# A nanobody against a Salinimicrobium lipocalin-like protein

The target was a lipocalin-like domain-containing protein from Salinimicrobium, possibly a single domain of it.

Target sequence: MKKYLLLLAAFGLFLFSSCSEDDDGGETENSIVATWQLTAVNPTIPGWDLSACDENPEITFSTNGSADWTLYDSENNCAAVSSTGDWVKNSDGTYTITIPDVGEFDGTVNFSGANKFTFNTSVQTFPVVLTFEK

Starting nanobody, numbered sequentially along the chain: QVQLQESGGGLVQAGGSLRLSCAASGTKLDDYLSGWYRQAPGKEREFVAAIDTGGDTNYADSVKGRFTISRDNAKNTVYLQMNSLKPEDTAVYYCAVLLYDGGRFFSNAYWGQGTQVTVSS

All structures and changes in binding described here were predicted by computation, and none was confirmed by measurement.

## CDR3 and its neighboring loops

The first design combined R104S and F106R in the nanobody's CDR3, and predicted binding was essentially unchanged. Neither the starting nanobody nor this variant could be placed reliably on the target, so there were no contacts to interpret. The starting sequence remained the incumbent, the best design so far.

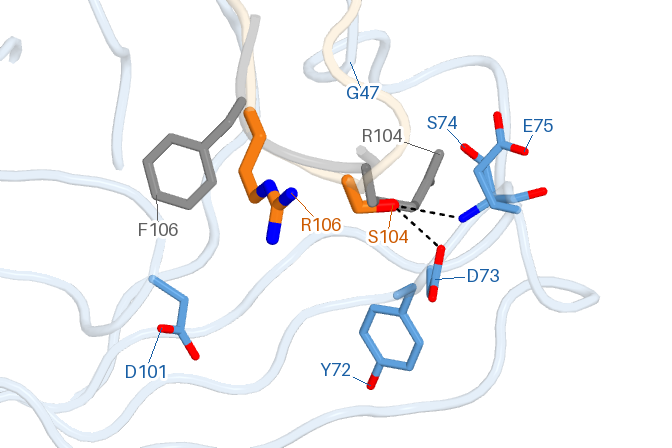
R104S and F106R near target G47, D73, E75 and D101, with the old binder laid onto the new pose, old side chains in gray, new ones in orange and target residues in blue. Only one of the repeated predictions is pictured each time, with dashes for its possible hydrogen bonds; the description keeps to bonds found in a majority of the models.

A109V, also in CDR3, was favored by the calculation. The model now settled on a binding position, in which the valine grazed target Q124 and F126. Two extra methyl groups may have helped seat the loop, although such light contact explained little by itself. This design became the incumbent.

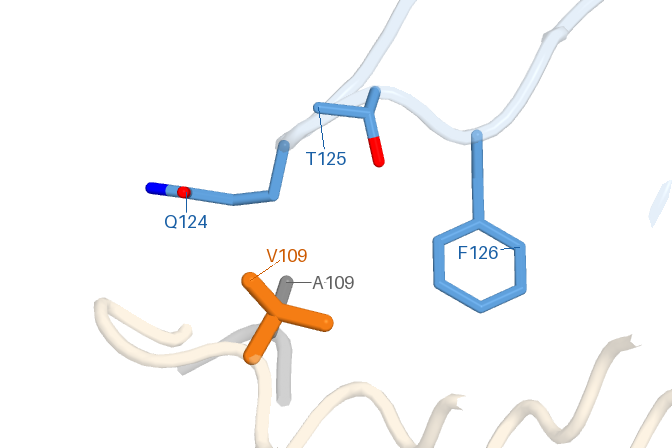
A109V beside target Q124, T125 and F126.

With L33M in CDR1 and D52H in CDR2, computed binding went down sharply. In the incumbent, L33 lay against target P43 and F126, while D52 rested on target P43 and T44 and hydrogen-bonded to both the backbone and side chain of T44. The variant had no dependable pose. A bulkier histidine may have been unable to reproduce those bonds, or a flexible methionine may have fitted less well than leucine. Both replacements were dropped.

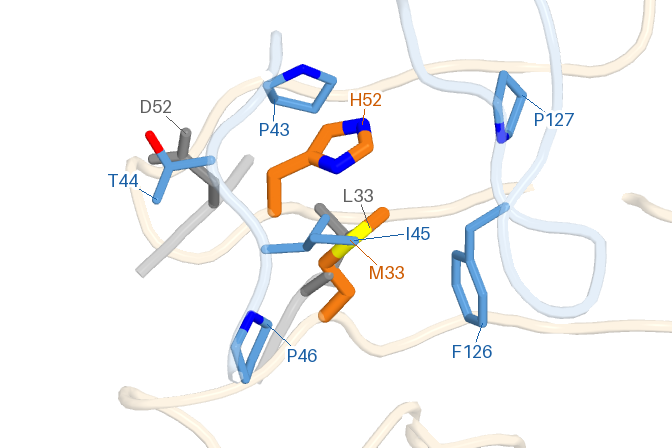
L33M and D52H with target P43, T44, F126 and P127.

The CDR3 pair L99M and F106R improved predicted binding. L99 had made no consistent contact, and the methionine only brushed target P46. At position 106, the phenylalanine's packing on target V123 gave way to light arginine contacts with target P46, W48 and D101. Binder R104 also gained a hydrogen bond to the backbone of target Y72. A positive charge plausibly suited this acidic target, but F106R had brought no gain in its earlier pairing with R104S, and neither replacement could be credited alone. Both were carried forward.

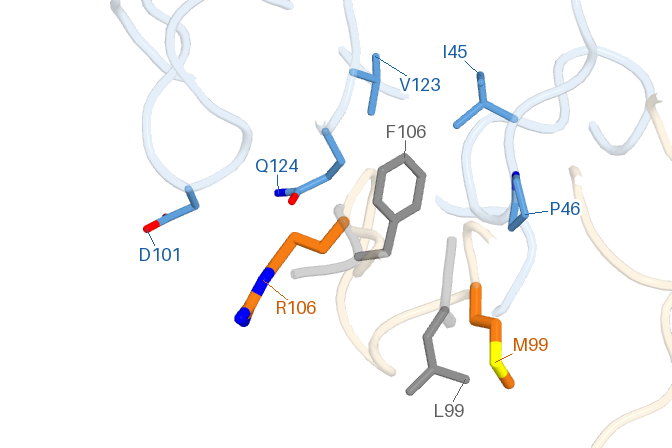
F106R and L99M with target I45, P46, D101 and V123.

Y32Q in CDR1, together with S107P in CDR3, was superior by the score. The glutamine kept only a trace of the tyrosine's packing on target P46. Where serine had skimmed several target residues, P107 sat against target V123 and hydrogen-bonded through its backbone to target Q124. Binder F105 moved its packing from target W48 to D73 and gained a backbone hydrogen bond to W48, while binder R104 lost its bond to target Y72. Proline restricts backbone motion and may have held CDR3 in a useful shape, though its effect was not isolated. The pair entered the incumbent.

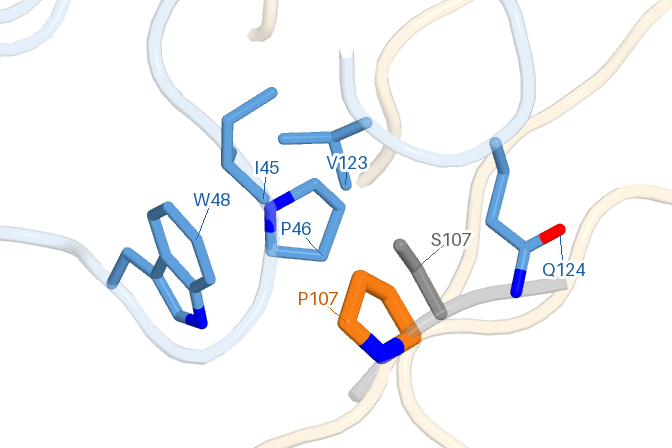
S107P with target I45, P46, V123 and Q124.

## CDR2 beside target T44

G54L made no appreciable difference to computed binding. The glycine had no lasting contact with the target, and the leucine just reached target T44. This position appeared to lie at the rim, where a larger side chain was tolerated but had little to bury itself against. Glycine was retained.

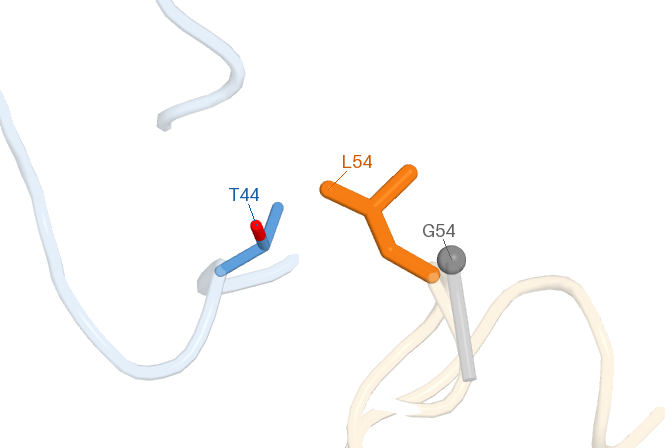
G54L beside target T44.

Next door, T53S was expected to help. Threonine and serine both made only glancing contact with target T44, so the local contacts did not explain the gain. The one addition was in CDR3, where binder R106 now lay against target V102. Removing a methyl group may have allowed a small adjustment of the whole nanobody. S53 was carried forward.

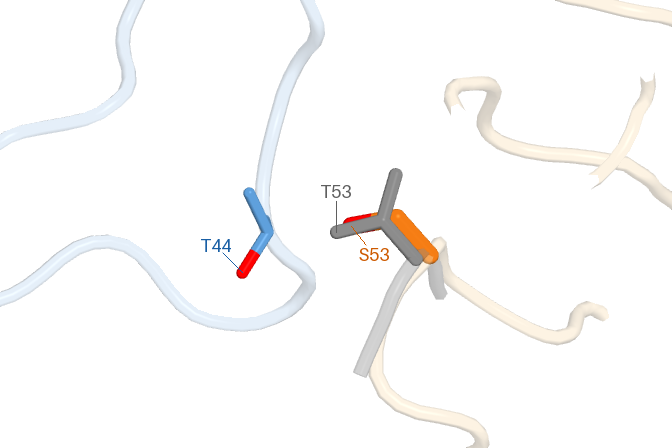
T53S beside target T44.

## The target loop from P43 to W48 and the patch around F126

L33V in CDR1 with Y100T in CDR3 was strongly disfavored by the calculation. Valine still met target P43 and F126, as leucine had. Y100 had covered target P46 and G47, whereas threonine kept only P46 and added a hydrogen bond to its backbone. Binder L98 gained packing on target V123, and binder R104 formed a salt bridge with target D73. However, binder R106 left target V102, and binder P107 lost its bond to target Q124. Shortening two interface side chains at once probably loosened the fit more than the new contacts could repay, and the incumbent stood.

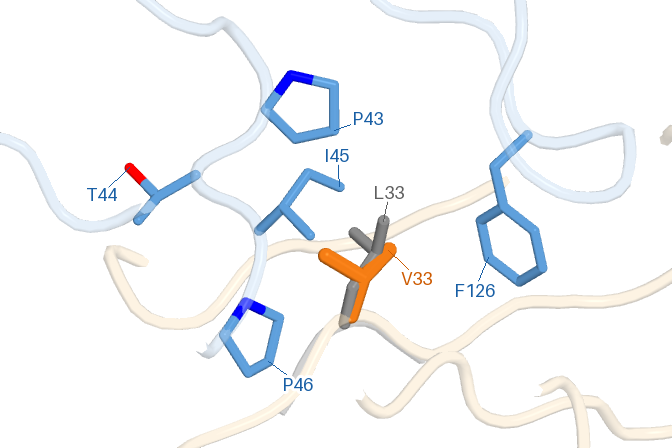
L33V with target P43, I45, P46 and F126.

When S53W in CDR2 was paired with Y100R in CDR3, predicted binding was reduced. The tryptophan pressed against target T44, which serine had scarcely reached. Arginine preserved the tyrosine's contacts with target P46 and G47 and added a salt bridge to target E75, while binder R104 paired with target D73. These apparently useful contacts did not account for the decline. Since the smaller serine had been preferred to threonine at position 53, the bulk of tryptophan was a possible cause. The pair was not adopted.

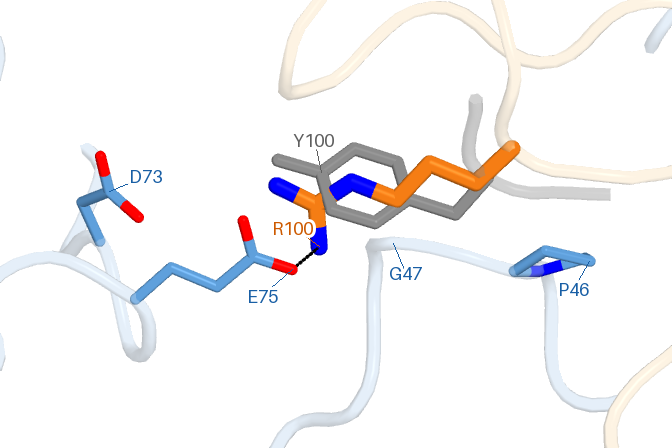
Y100R with target P46, G47, D73 and E75.

The combination of G35I in CDR1 and M99W in CDR3 was far inferior by the score. Isoleucine packed on target F126, which glycine had only approached, and tryptophan lost the methionine's light contact with target P46. The nanobody shifted on the target. Binder Y100 gained contact with target W48, but binder L33 left target P43, and framework residue Y37 lost its hydrogen bonds to target T125. One reading was that the absent side chain at G35 left room for the target's F126 ring, and filling that room displaced the binder. The tryptophan could also have contributed. Neither replacement was kept.

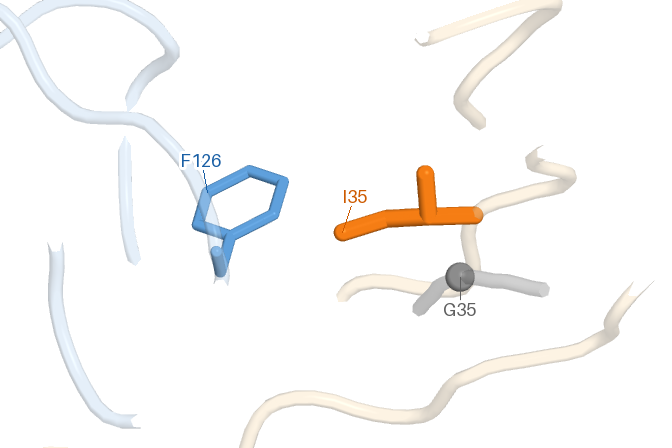
G35I beside target F126.

S34A in CDR1 and D52Y in CDR2 were together expected to hurt. Position 34 stayed in marginal contact with target F126. The tyrosine gave up the aspartate's hydrogen bond to the backbone of target T44, bonding instead to that of target P127 and lying against target P43, I45 and P127. The pose moved again: binder L33 slid from target P43 to I45 and P46, binder D56 met target P43, and binder Y37 lost its packing and backbone bond at target F126. As with histidine, a ring at position 52 seemed a poor substitute for a short hydrogen-bond acceptor, although neither was tried alone. The incumbent was retained.

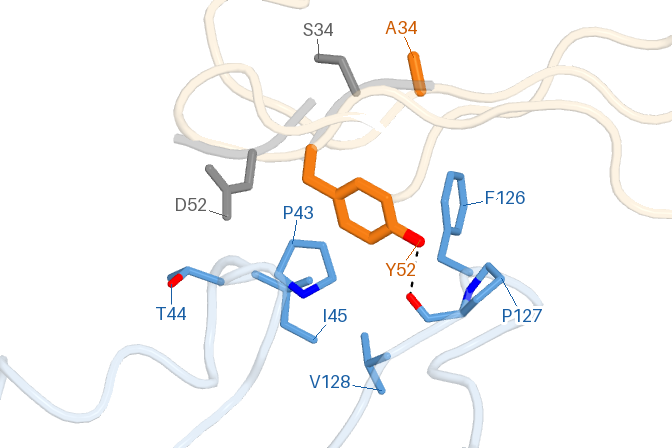
D52Y and S34A with target P43, T44, I45, F126 and P127.

## CDR3 between the hydrophobic and acidic surfaces

The single replacement L98E greatly reduced predicted binding. The leucine had nestled among target I45, Q124 and F126, and with glutamate no reliable pose was found. Burying a charge in this largely nonpolar site would cost its hydration without supplying a partner, which probably explained the result. Leucine stayed.

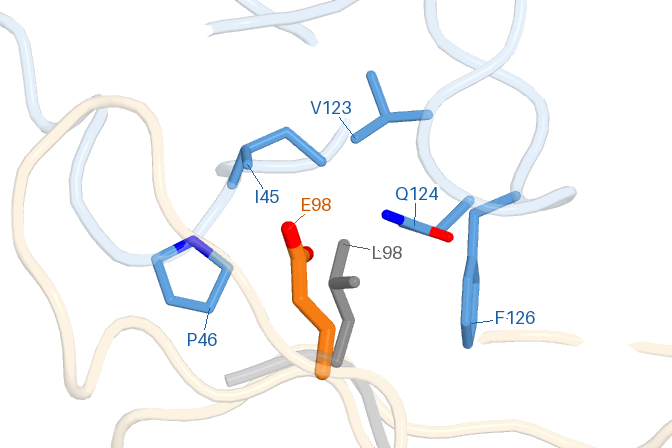
L98E laid onto the earlier design's pose, with target I45, V123, Q124 and F126.

Computed binding went up with Y100R and F105L. Arginine again took over the tyrosine's packing on target P46 and G47, this time forming salt bridges with both target D73 and E75. F105 had contacted target L71 and D73 and bonded through its backbone to target W48, whereas the leucine turned to target V102. Binder L98 gained contact with target V123, and binder R106 formed a backbone-to-backbone hydrogen bond with target D101. Arginine's long aliphatic stem and charged tip seemed well matched to a loop surface bordered by acids, and the smaller leucine may have cleared its way to D73. Both replacements joined the incumbent.

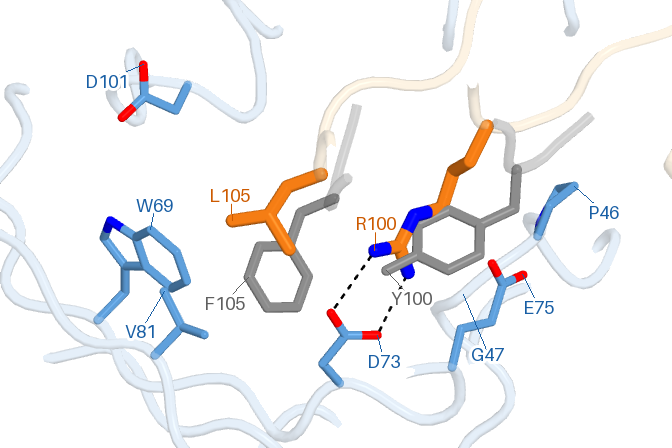
F105L and Y100R with target P46, G47, D73 and E75.

Reverting with R100Y while introducing L105I was disfavored by the calculation. Tyrosine covered target P46 and G47 and hydrogen-bonded to target W48 and the P46 backbone, but both salt bridges disappeared. Isoleucine kept the leucine's contact with target V102 and added a backbone bond to target W48, while binder R106 lost its bond to target D101. The new neutral bonds apparently did not make up for those losses, and the incumbent stood.

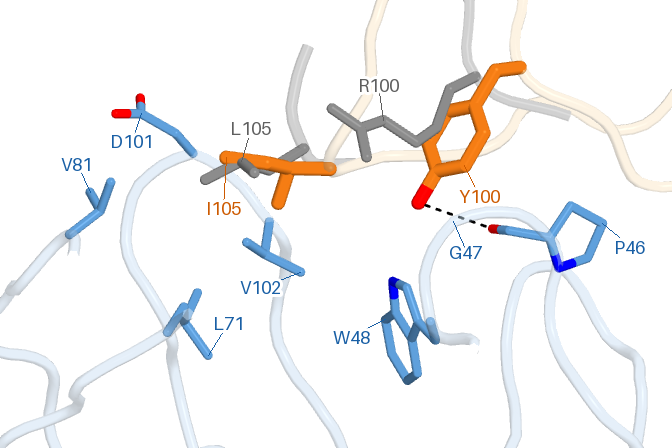
R100Y and L105I with target P46, G47, W48 and V102.

L98I lowered computed binding by a wide margin. Isoleucine retained the leucine's contacts with target V123, Q124 and F126, but exchanged target I45 for P46. The two residues are isomers of similar hydrophobicity, so the result pointed to shape: branching closer to the backbone may have kept isoleucine from reaching I45. The replacement was discarded.

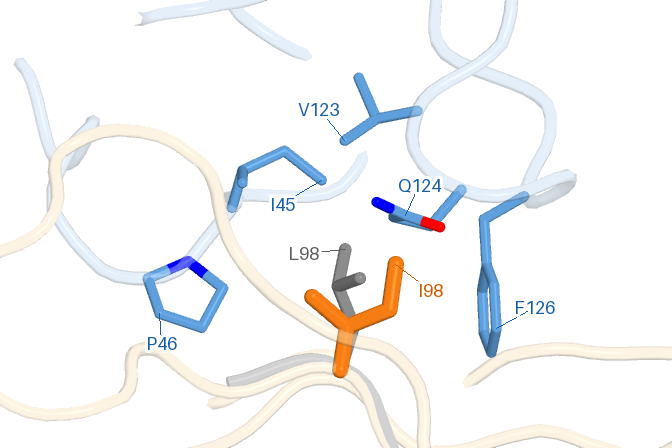
L98I with target I45, P46, V123, Q124 and F126.

R100W was inferior by the score. Tryptophan lay on target P46 and G47 but could form no salt bridge with target D73 or E75. Binder L105 gained packing on target L71 and a backbone bond to target W48, while binder R106 again lost its bond to target D101. As a single replacement, this showed arginine's advantage over tryptophan directly and suggested that charge mattered beyond simply covering the loop. Arginine was retained.

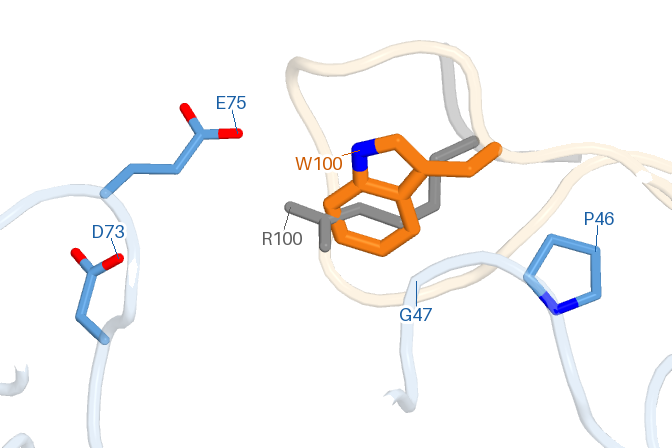
R100W with target P46, G47, D73 and E75.

## The interface as a whole

The best design overall was the incumbent established by Y100R and F105L, which also carried Y32Q, T53S, L99M, F106R, S107P and A109V. Its predicted binding was far better than that of the starting nanobody, and its interface was modelled with confidence.

Its sequence was: QVQLQESGGGLVQAGGSLRLSCAASGTKLDDQLSGWYRQAPGKEREFVAAIDSGGDTNYADSVKGRFTISRDNAKNTVYLQMNSLKPEDTAVYYCAVLMRDGGRLRPNVYWGQGTQVTVSS

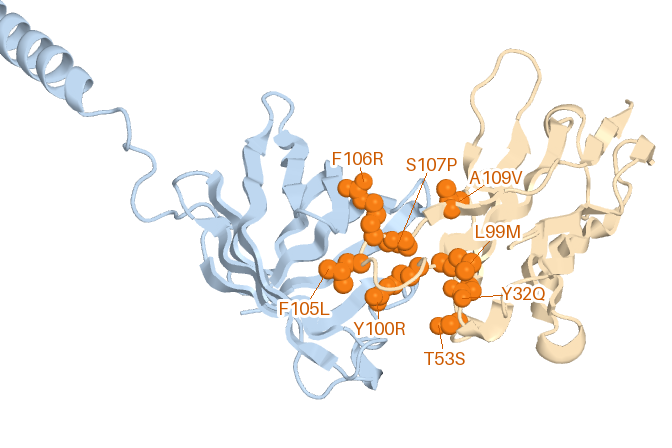
The whole final complex, with the target in pale blue, the binder in pale orange and side chains that differ from the start as orange spheres.

The predictions favored a closely fitted nonpolar surface around target F126, supplied by binder L33, Y37, A50, A96 and L98, with binder F47 on target P127. Position 98 specifically preferred leucine, and binder Y37 added hydrogen bonds to target T125 and F126. Along the target's P43 to G47 loop, they favored a short acceptor at binder position 52, a small residue at 53, and an arginine at 100 that could reach target D73 and E75. Farther along CDR3, the preferred combination set L105 and R106 on target V102, P107 on target V123 and V109 on target Q124, supported by backbone hydrogen bonds.

The clearest things to avoid were a negative charge or beta-branching at binder position 98 and an aromatic in place of R100. Paired replacements also argued, less conclusively, against bulk at 35, 52, 53 or 99 and against shortening 33 and 100. Extra contacts were not favored when they came with a shifted pose and the loss of binder Y37's hydrogen bonds to the target.